User: My target is an RTX toxin-activating lysine-acyltransferase from Pseudomonadota. Where does my 93-residue minibinder sit on it?

Target: MSYIRETIRGKDEWTVYEQIGFAVSCMLYNRNYSLYPVLTIQYWTEYAIQHNQIKFLFDSRGFPLAYITWAYLEADTEARLLRDPEFRLHPSEWNEDGRIWILDFCCKPGFGRKVIDYLIQLQPWGEGEVRWLSRRKKIVTYIPERLHKT

Starting binder: MSYLKLDKNISYEEALKKLEKYVKSVGEHSKLANIILREVKKGELTKEEGLEYRDKLFEDLEKQKPYIPPEKMYYLLYYFHKIIKKMKSKKKQ

Predicted structure:
Amino acid sequence: MSYIRETIRGKDEWTVYEQIGFAVSCMLYNRNYSLYPVLTIQYWTEYAIQHNQIKFLFDSRGFPLAYITWAYLEADTEARLLRDPEFRLHPSEWNEDGRIWILDFCCKPGFGRKVIDYLIQLQPWGEGEVRWLSRRKKIVTYIPERLHKT
Amino acid sequence: MSYLKLDKNISYEEALKKLEKYVKSVGEHSKLANIILREVKKGELTKEEGLEYRDKLFEDLEKQKPYIPPEKMYYLLYYFHKIIKKMKSKKKQ
């Protein structure tokens, strides 16, 4: 049985408040995240939860291990993401008919690579090219092997 | 599970029907939503004006949060933004 789990005792449906609890638990493992204002939950994490564009992972004992959020951005929203240092995604912009962008990844320290490898294989955001911004604000693109060979 | 079901490939006409539906569902709590629907039907808004209305509508609906289920707010804002995407931009030099 793998260390990483997608459910707790077979349960894979949670209320908004349960999901906020999972997200906060993940954030509290990390000094940077734990110092964010509580309002970050409202205007960032909750939007992802309401759109079902967040994936939670748990350890073998059922404790929250990580979350990842994504959005589907049309070109105009994508341009704002890249150009505006004060960028904040509006609730209406989370699920456009556009490119897949990972917006947030929060993971228990020491498990990041393992969790990322798991999520890339799982592709909870759907099939297709996915992008994110590195810590140095460079666009990183992952293209699934299947799409490379079309 | 009560997750949003958003129609990404929606026509302008269908998006307008959705907008009317959700404005009606929140109309007793938001005069701004009704004003926006009238302005959209006039067909004279620019994309920039539409985005300003969207932001003001979001602020207004957030104040009404105890009386408006969150999913109705998200549906309303989503379909309004779909319509905004079809508006003409203000011409720039």

Reply: It covers the target's His90 to Asp97 loop, the helix bearing Tyr47 and His51, and an acidic patch around Glu74. All structures and outcomes here are predictions, so experiments might show something different.

User: Is the binder variant p.Leu6Met/p.Leu77Glu worth synthesizing for tighter binding?

Reply: No, it is predicted to bind far worse. Originally, binder Leu6 rests against target Asn95, and binder Leu77 against target His90. The variant cannot be placed reliably. Burying glutamate's charge may be costly, though either substitution could be responsible.

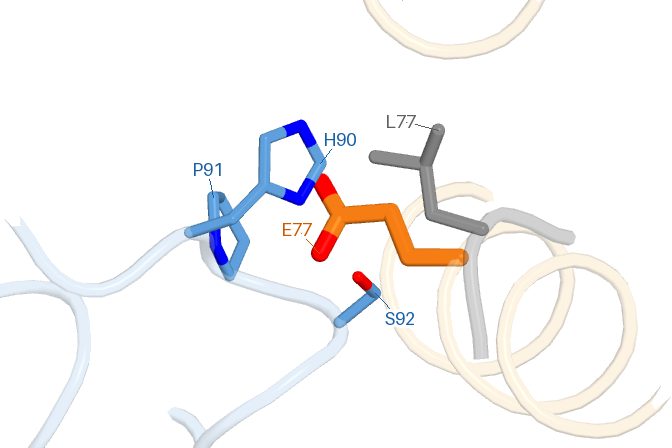
Binder p.Leu77Glu overlaid on the earlier pose near target His90, Pro91 and Ser92, with the old side chain gray, the new orange and the target blue. Each close-up shows one of several predicted models, with close polar atoms joined by dashes; a bond that most other predictions lack is treated as absent in the text.

User: Choose one label for p.Arg54Leu/p.Phe58Met: beneficial, detrimental or neutral.

Reply: Strongly detrimental in the prediction, with no dependable pose. Binder Arg54 lies against target His90, hydrogen-bonds to Ser92 and pairs with Glu93, while binder Phe58 covers target Tyr47, His90 and Pro91. Leucine cannot replace arginine's polar bonds, a plausible cause.

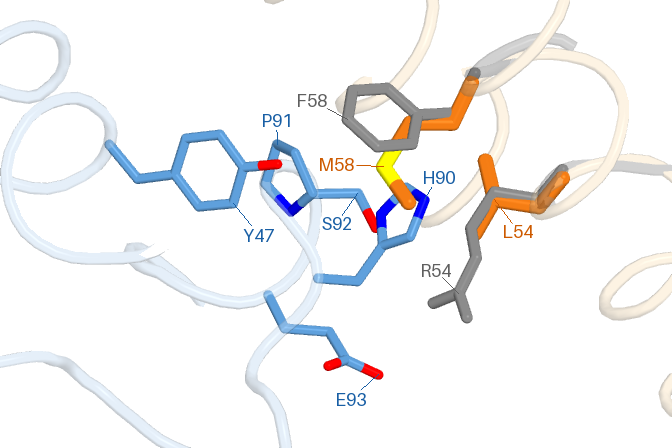
Binder p.Arg54Leu/p.Phe58Met overlaid on the earlier pose beside target Tyr47 and His90 to Glu93.

User: Suppose someone swaps in p.Asn9Lys/p.Tyr78Asn. Is that an upgrade?

Reply: Yes, a predicted upgrade, and it becomes the baseline for further substitutions. Binder Lys9 settles against target Asp97, which asparagine only grazes. Binder Asn78 hydrogen-bonds to target His51, whereas tyrosine merely brushes Ser92 and Asn95. Either change could help.

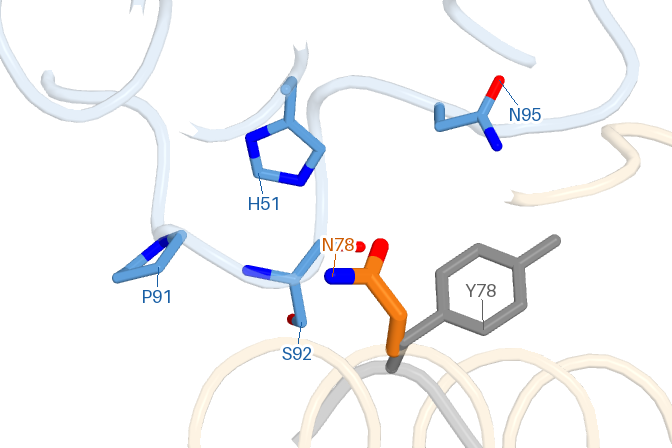
Binder p.Tyr78Asn among target His51, Pro91, Ser92 and Asn95.

User: Is p.Tyr3Glu/p.Phe58Asp/p.Lys82Tyr worth making?

Reply: No, expected binding is far worse, and its placement is uncertain. In the baseline, binder Tyr3 skims target Asn52, and binder Lys82 bonds to target Asn95's backbone. Replacing binder Phe58 with a charged group probably also spoils packing on target Tyr47 and Pro91.

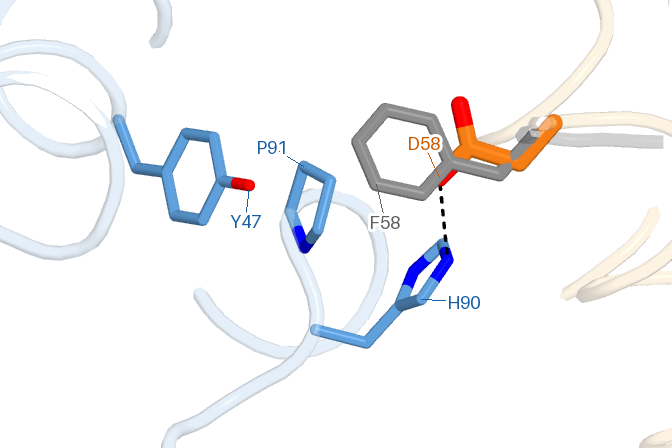
Binder p.Phe58Asp facing target Tyr47, His90 and Pro91.

User: Which label fits p.Asp55Tyr/p.Lys85Asn?

Reply: Severely detrimental as modelled, without a convincing pose. Binder Asp55 hardly reaches target His90, but binder Lys85 forms salt bridges with target Glu74, Asp76 and Glu96. A short, neutral asparagine presumably serves that acidic patch poorly.

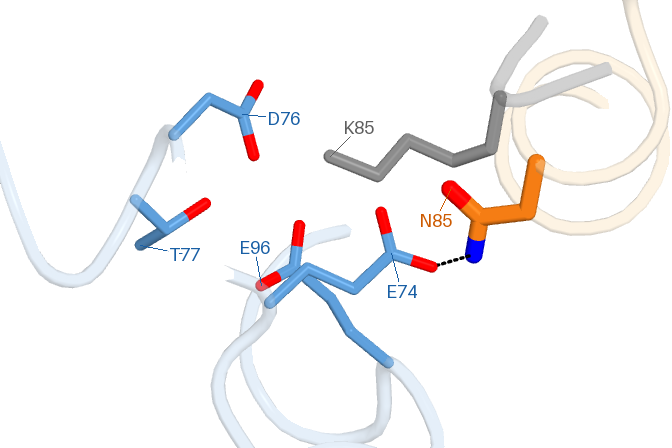
Binder p.Lys85Asn near target Glu74, Asp76 and Glu96.

User: Would p.Tyr3Trp/p.Lys85His be an upgrade?

Reply: No, a predicted downgrade. Binder Trp3 turns a glancing contact into packing on target Glu13 and Asn52. Binder His85 hydrogen-bonds to target Glu74 and Glu96, but lysine's salt bridges disappear, which may outweigh that gain.

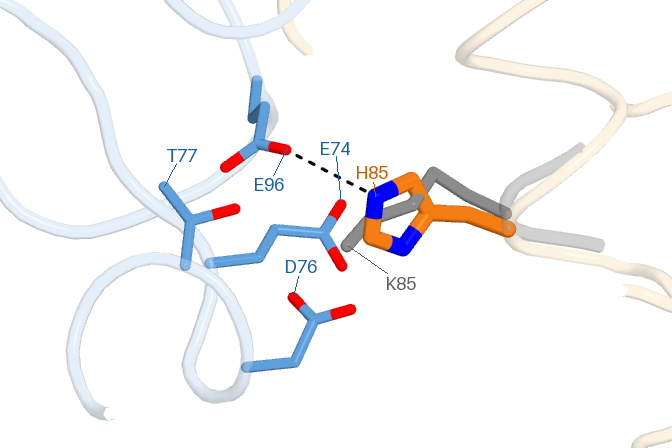
Binder p.Lys85His near target Glu74, Asp76 and Glu96.

User: Does p.Arg54Asp/p.Tyr74Gly/p.Lys82Arg merit synthesis?

Reply: No, computed binding is far worse, and no trustworthy pose emerges. Binder Asp54 would face target Glu93 with a like charge, and glycine removes binder Tyr74's packing on target Tyr47, Gln50, His51 and Pro91. Neither effect is separable from replacing binder Lys82.

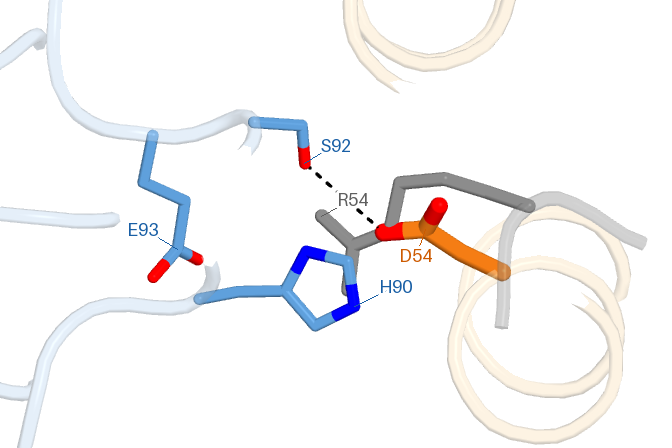
Binder p.Arg54Asp beside target His90, Ser92 and Glu93.

User: How would you label p.Glu28Lys/p.Asn78Tyr?

Reply: Detrimental, by prediction. Binder position 28 makes no lasting contact either way. The restored binder Tyr78 bonds to target Asn95's backbone instead of His51, while binder His81 and Lys82 lose hydrogen bonds to target Glu96 and Asn95, respectively. The bulky ring may displace its neighbours.

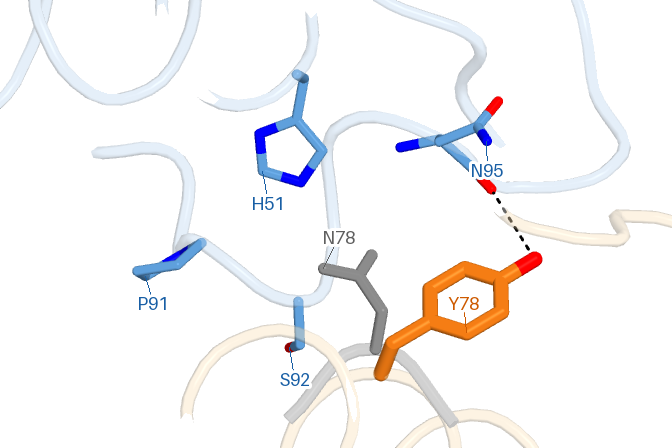
Binder p.Asn78Tyr among target His51, Pro91, Ser92 and Asn95.

User: Suppose p.Tyr3Leu/p.Leu6Arg/p.Lys8Gln goes in. Is that an upgrade?

Reply: No, more of a wash in the prediction, so the baseline stays. Binder Leu3 rests on target Asn52, and binder Arg6 adds hydrogen bonds to target Asn95 and Glu96's backbone. However, binder Gln8 gives up lysine's packing on target Tyr72, Asn95 and Asp97, perhaps cancelling the gains.

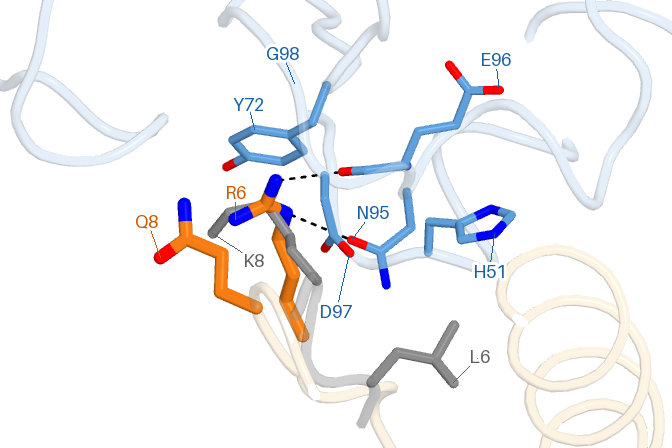
Binder p.Leu6Arg/p.Lys8Gln near target Tyr72 and Asn95 to Gly98.

User: Is p.Leu6Lys/p.Arg54Tyr worth synthesizing?

Reply: No, it is expected to bind far worse and has no reliable placement. Tyrosine cannot reproduce binder Arg54's salt bridge with target Glu93. Replacing binder Leu6 beside target Asn95 may also contribute.

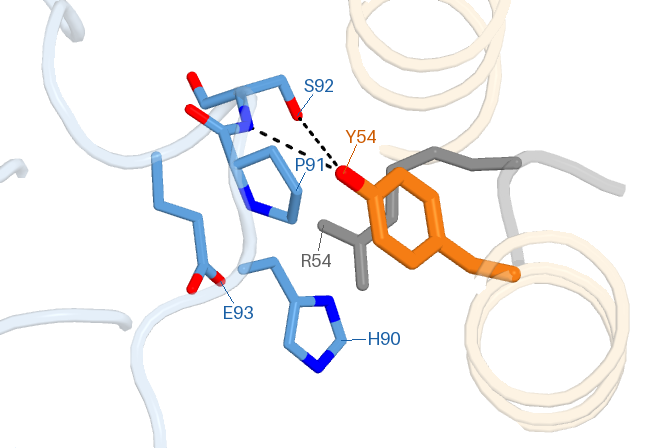
Binder p.Arg54Tyr beside target His90 to Glu93.

User: Is p.Met1Arg/p.Lys82Asn beneficial, detrimental or neutral?

Reply: Detrimental, as computed. Binder Met1 nestles against target Glu13, Trp14 and Gln19, whereas arginine only grazes Glu13. Binder Asn82, probably too short, loses lysine's bond to target Asn95's backbone. Both losses could matter.

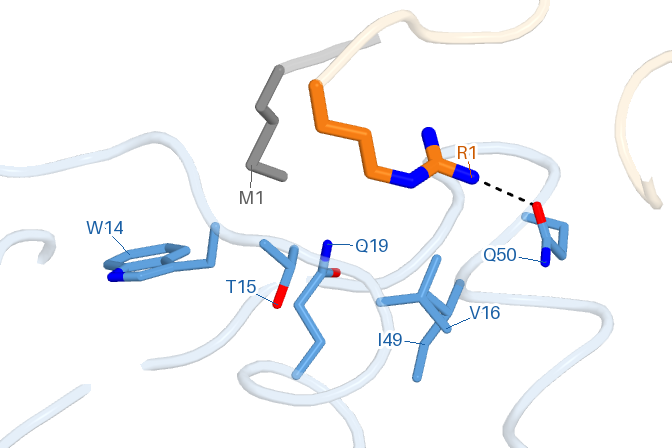
Binder p.Met1Arg, with the old binder overlaid on the new pose, near target Trp14, Gln19 and Gln50.

User: Would swapping in p.Lys8Arg/p.Leu51Tyr/p.Phe58Leu improve binding?

Reply: Yes, it is a predicted upgrade and the new baseline. Binder Arg8 keeps target Tyr72 and Asn95 as partners and trades Asp97 for Glu96. Binder Tyr51 just reaches target Asp76, unlike leucine. Binder Leu58 loses target Tyr47 but still covers His90 and Pro91, suggesting that a smaller hydrophobic group suffices. These contacts don't single out a cause.

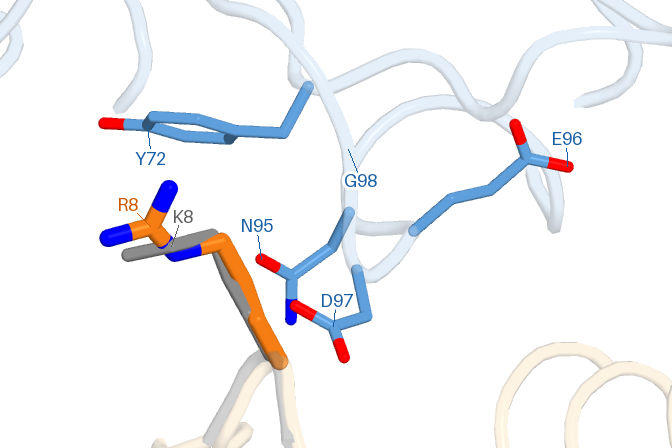
Binder p.Lys8Arg near target Tyr72 and Asn95 to Gly98.

User: Is p.Leu6Asn/p.Asp7Val/p.Leu77Tyr worth making?

Reply: No, modelled binding is worse. Binder position 6 loses its backbone hydrogen bond to target Asn95, which position 7 only brushes either way. At binder position 77, tyrosine shifts packing from target His90 and Pro91 to Pro91 and Ser92, possibly a poorer fit.

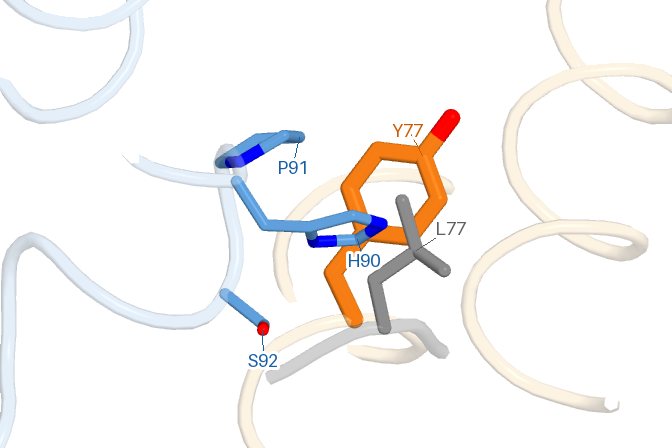
Binder p.Leu77Tyr beside target His90, Pro91 and Ser92.

User: Which label suits p.Leu6Val/p.Pro70Lys?

Reply: Beneficial in the prediction, so both substitutions join the baseline. Binder Val6 keeps the backbone bond to target Asn95. Binder Lys70 forms a salt bridge with target Glu46, where proline only skims Gln50. That charge pair may help, as may new hydrogen bonds from binder Tyr3 and Leu4 to target Gln19 and Gln50. Binder Asn78 loses its bond to target His51, so that bond seems dispensable.

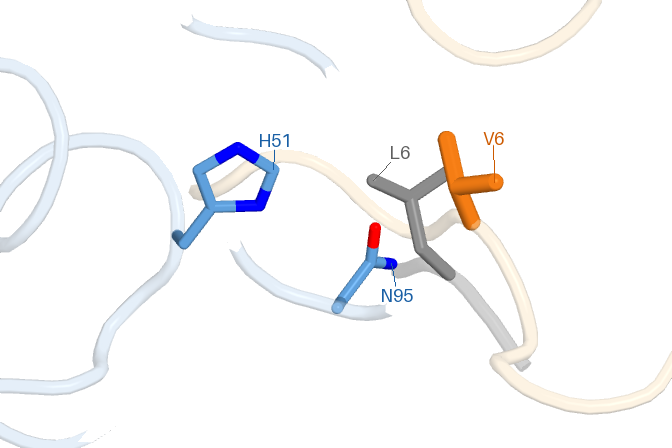
Binder p.Leu6Val near target His51 and Asn95.

User: Would p.Ser2Asn/p.Gln64Glu be an upgrade?

Reply: No, a predicted wash, and the baseline stands. Neither binder position, in the opening loop and third helix respectively, holds onto the target before or after.

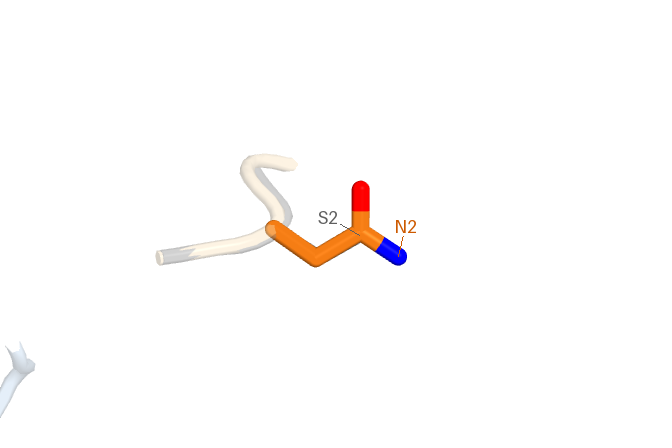
Binder p.Ser2Asn, with no target residue close enough to draw.

User: Is p.Ile36Val/p.Glu44Lys/p.Ile83Leu worth synthesizing?

Reply: Probably not; computed binding looks unchanged, so it is not carried forward. None of these binder residues, old or new, keeps contact with the target.

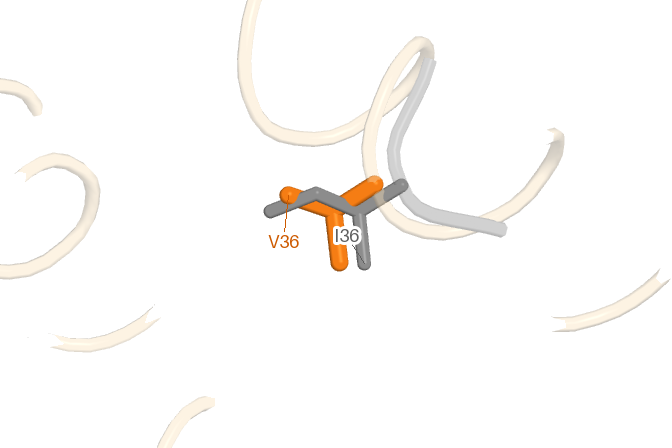
Binder p.Ile36Val, with no target residue close enough to draw.

User: Which design comes out best?

Reply: The one carrying p.Leu6Val/p.Lys8Arg/p.Asn9Lys/p.Leu51Tyr/p.Phe58Leu/p.Pro70Lys/p.Tyr78Asn. It is predicted to bind far better than the start, with a confidently modelled interface.

Final binder: MSYLKVDRKISYEEALKKLEKYVKSVGEHSKLANIILREVKKGELTKEEGYEYRDKLLEDLEKQKPYIPKEKMYYLLNYFHKIIKKMKSKKKQ

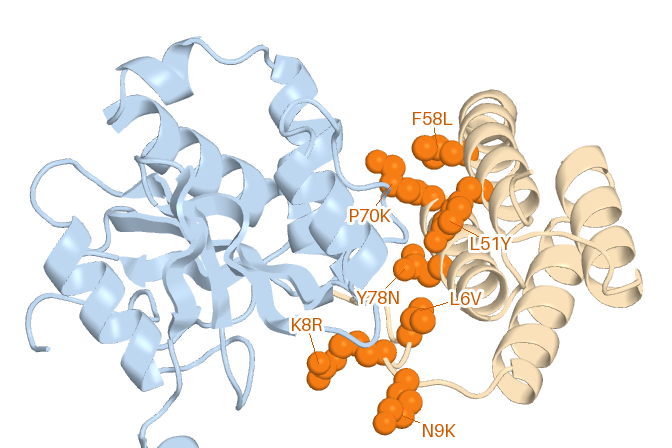
The final complex, with the target pale blue, the binder pale orange and side chains differing from the start as orange spheres.

User: What does this target want from a binder?

Reply: The predictions favor positive side chains facing its acids: binder Arg54 at target Glu93, Lys85 at target Asp76 and Glu96, Lys70 at target Glu46, and Arg8 and Lys9 along target Glu96 and Asp97. They favor hydrophobic cover over target His90 and Pro91 from binder Leu58 and Leu77, with binder Tyr74 extending onto target Tyr47. Around these, the binder does well with Met1 for packing, a compact Asn78, and His81 and Lys82 for hydrogen bonds.

Since every variant combines substitutions, individual roles remain inferences. Still, the predictions argue against replacing binder Arg54, Lys82 or Lys85, putting acids at 58 or 77, stripping the ring from 74, or placing tyrosine at 77 or 78.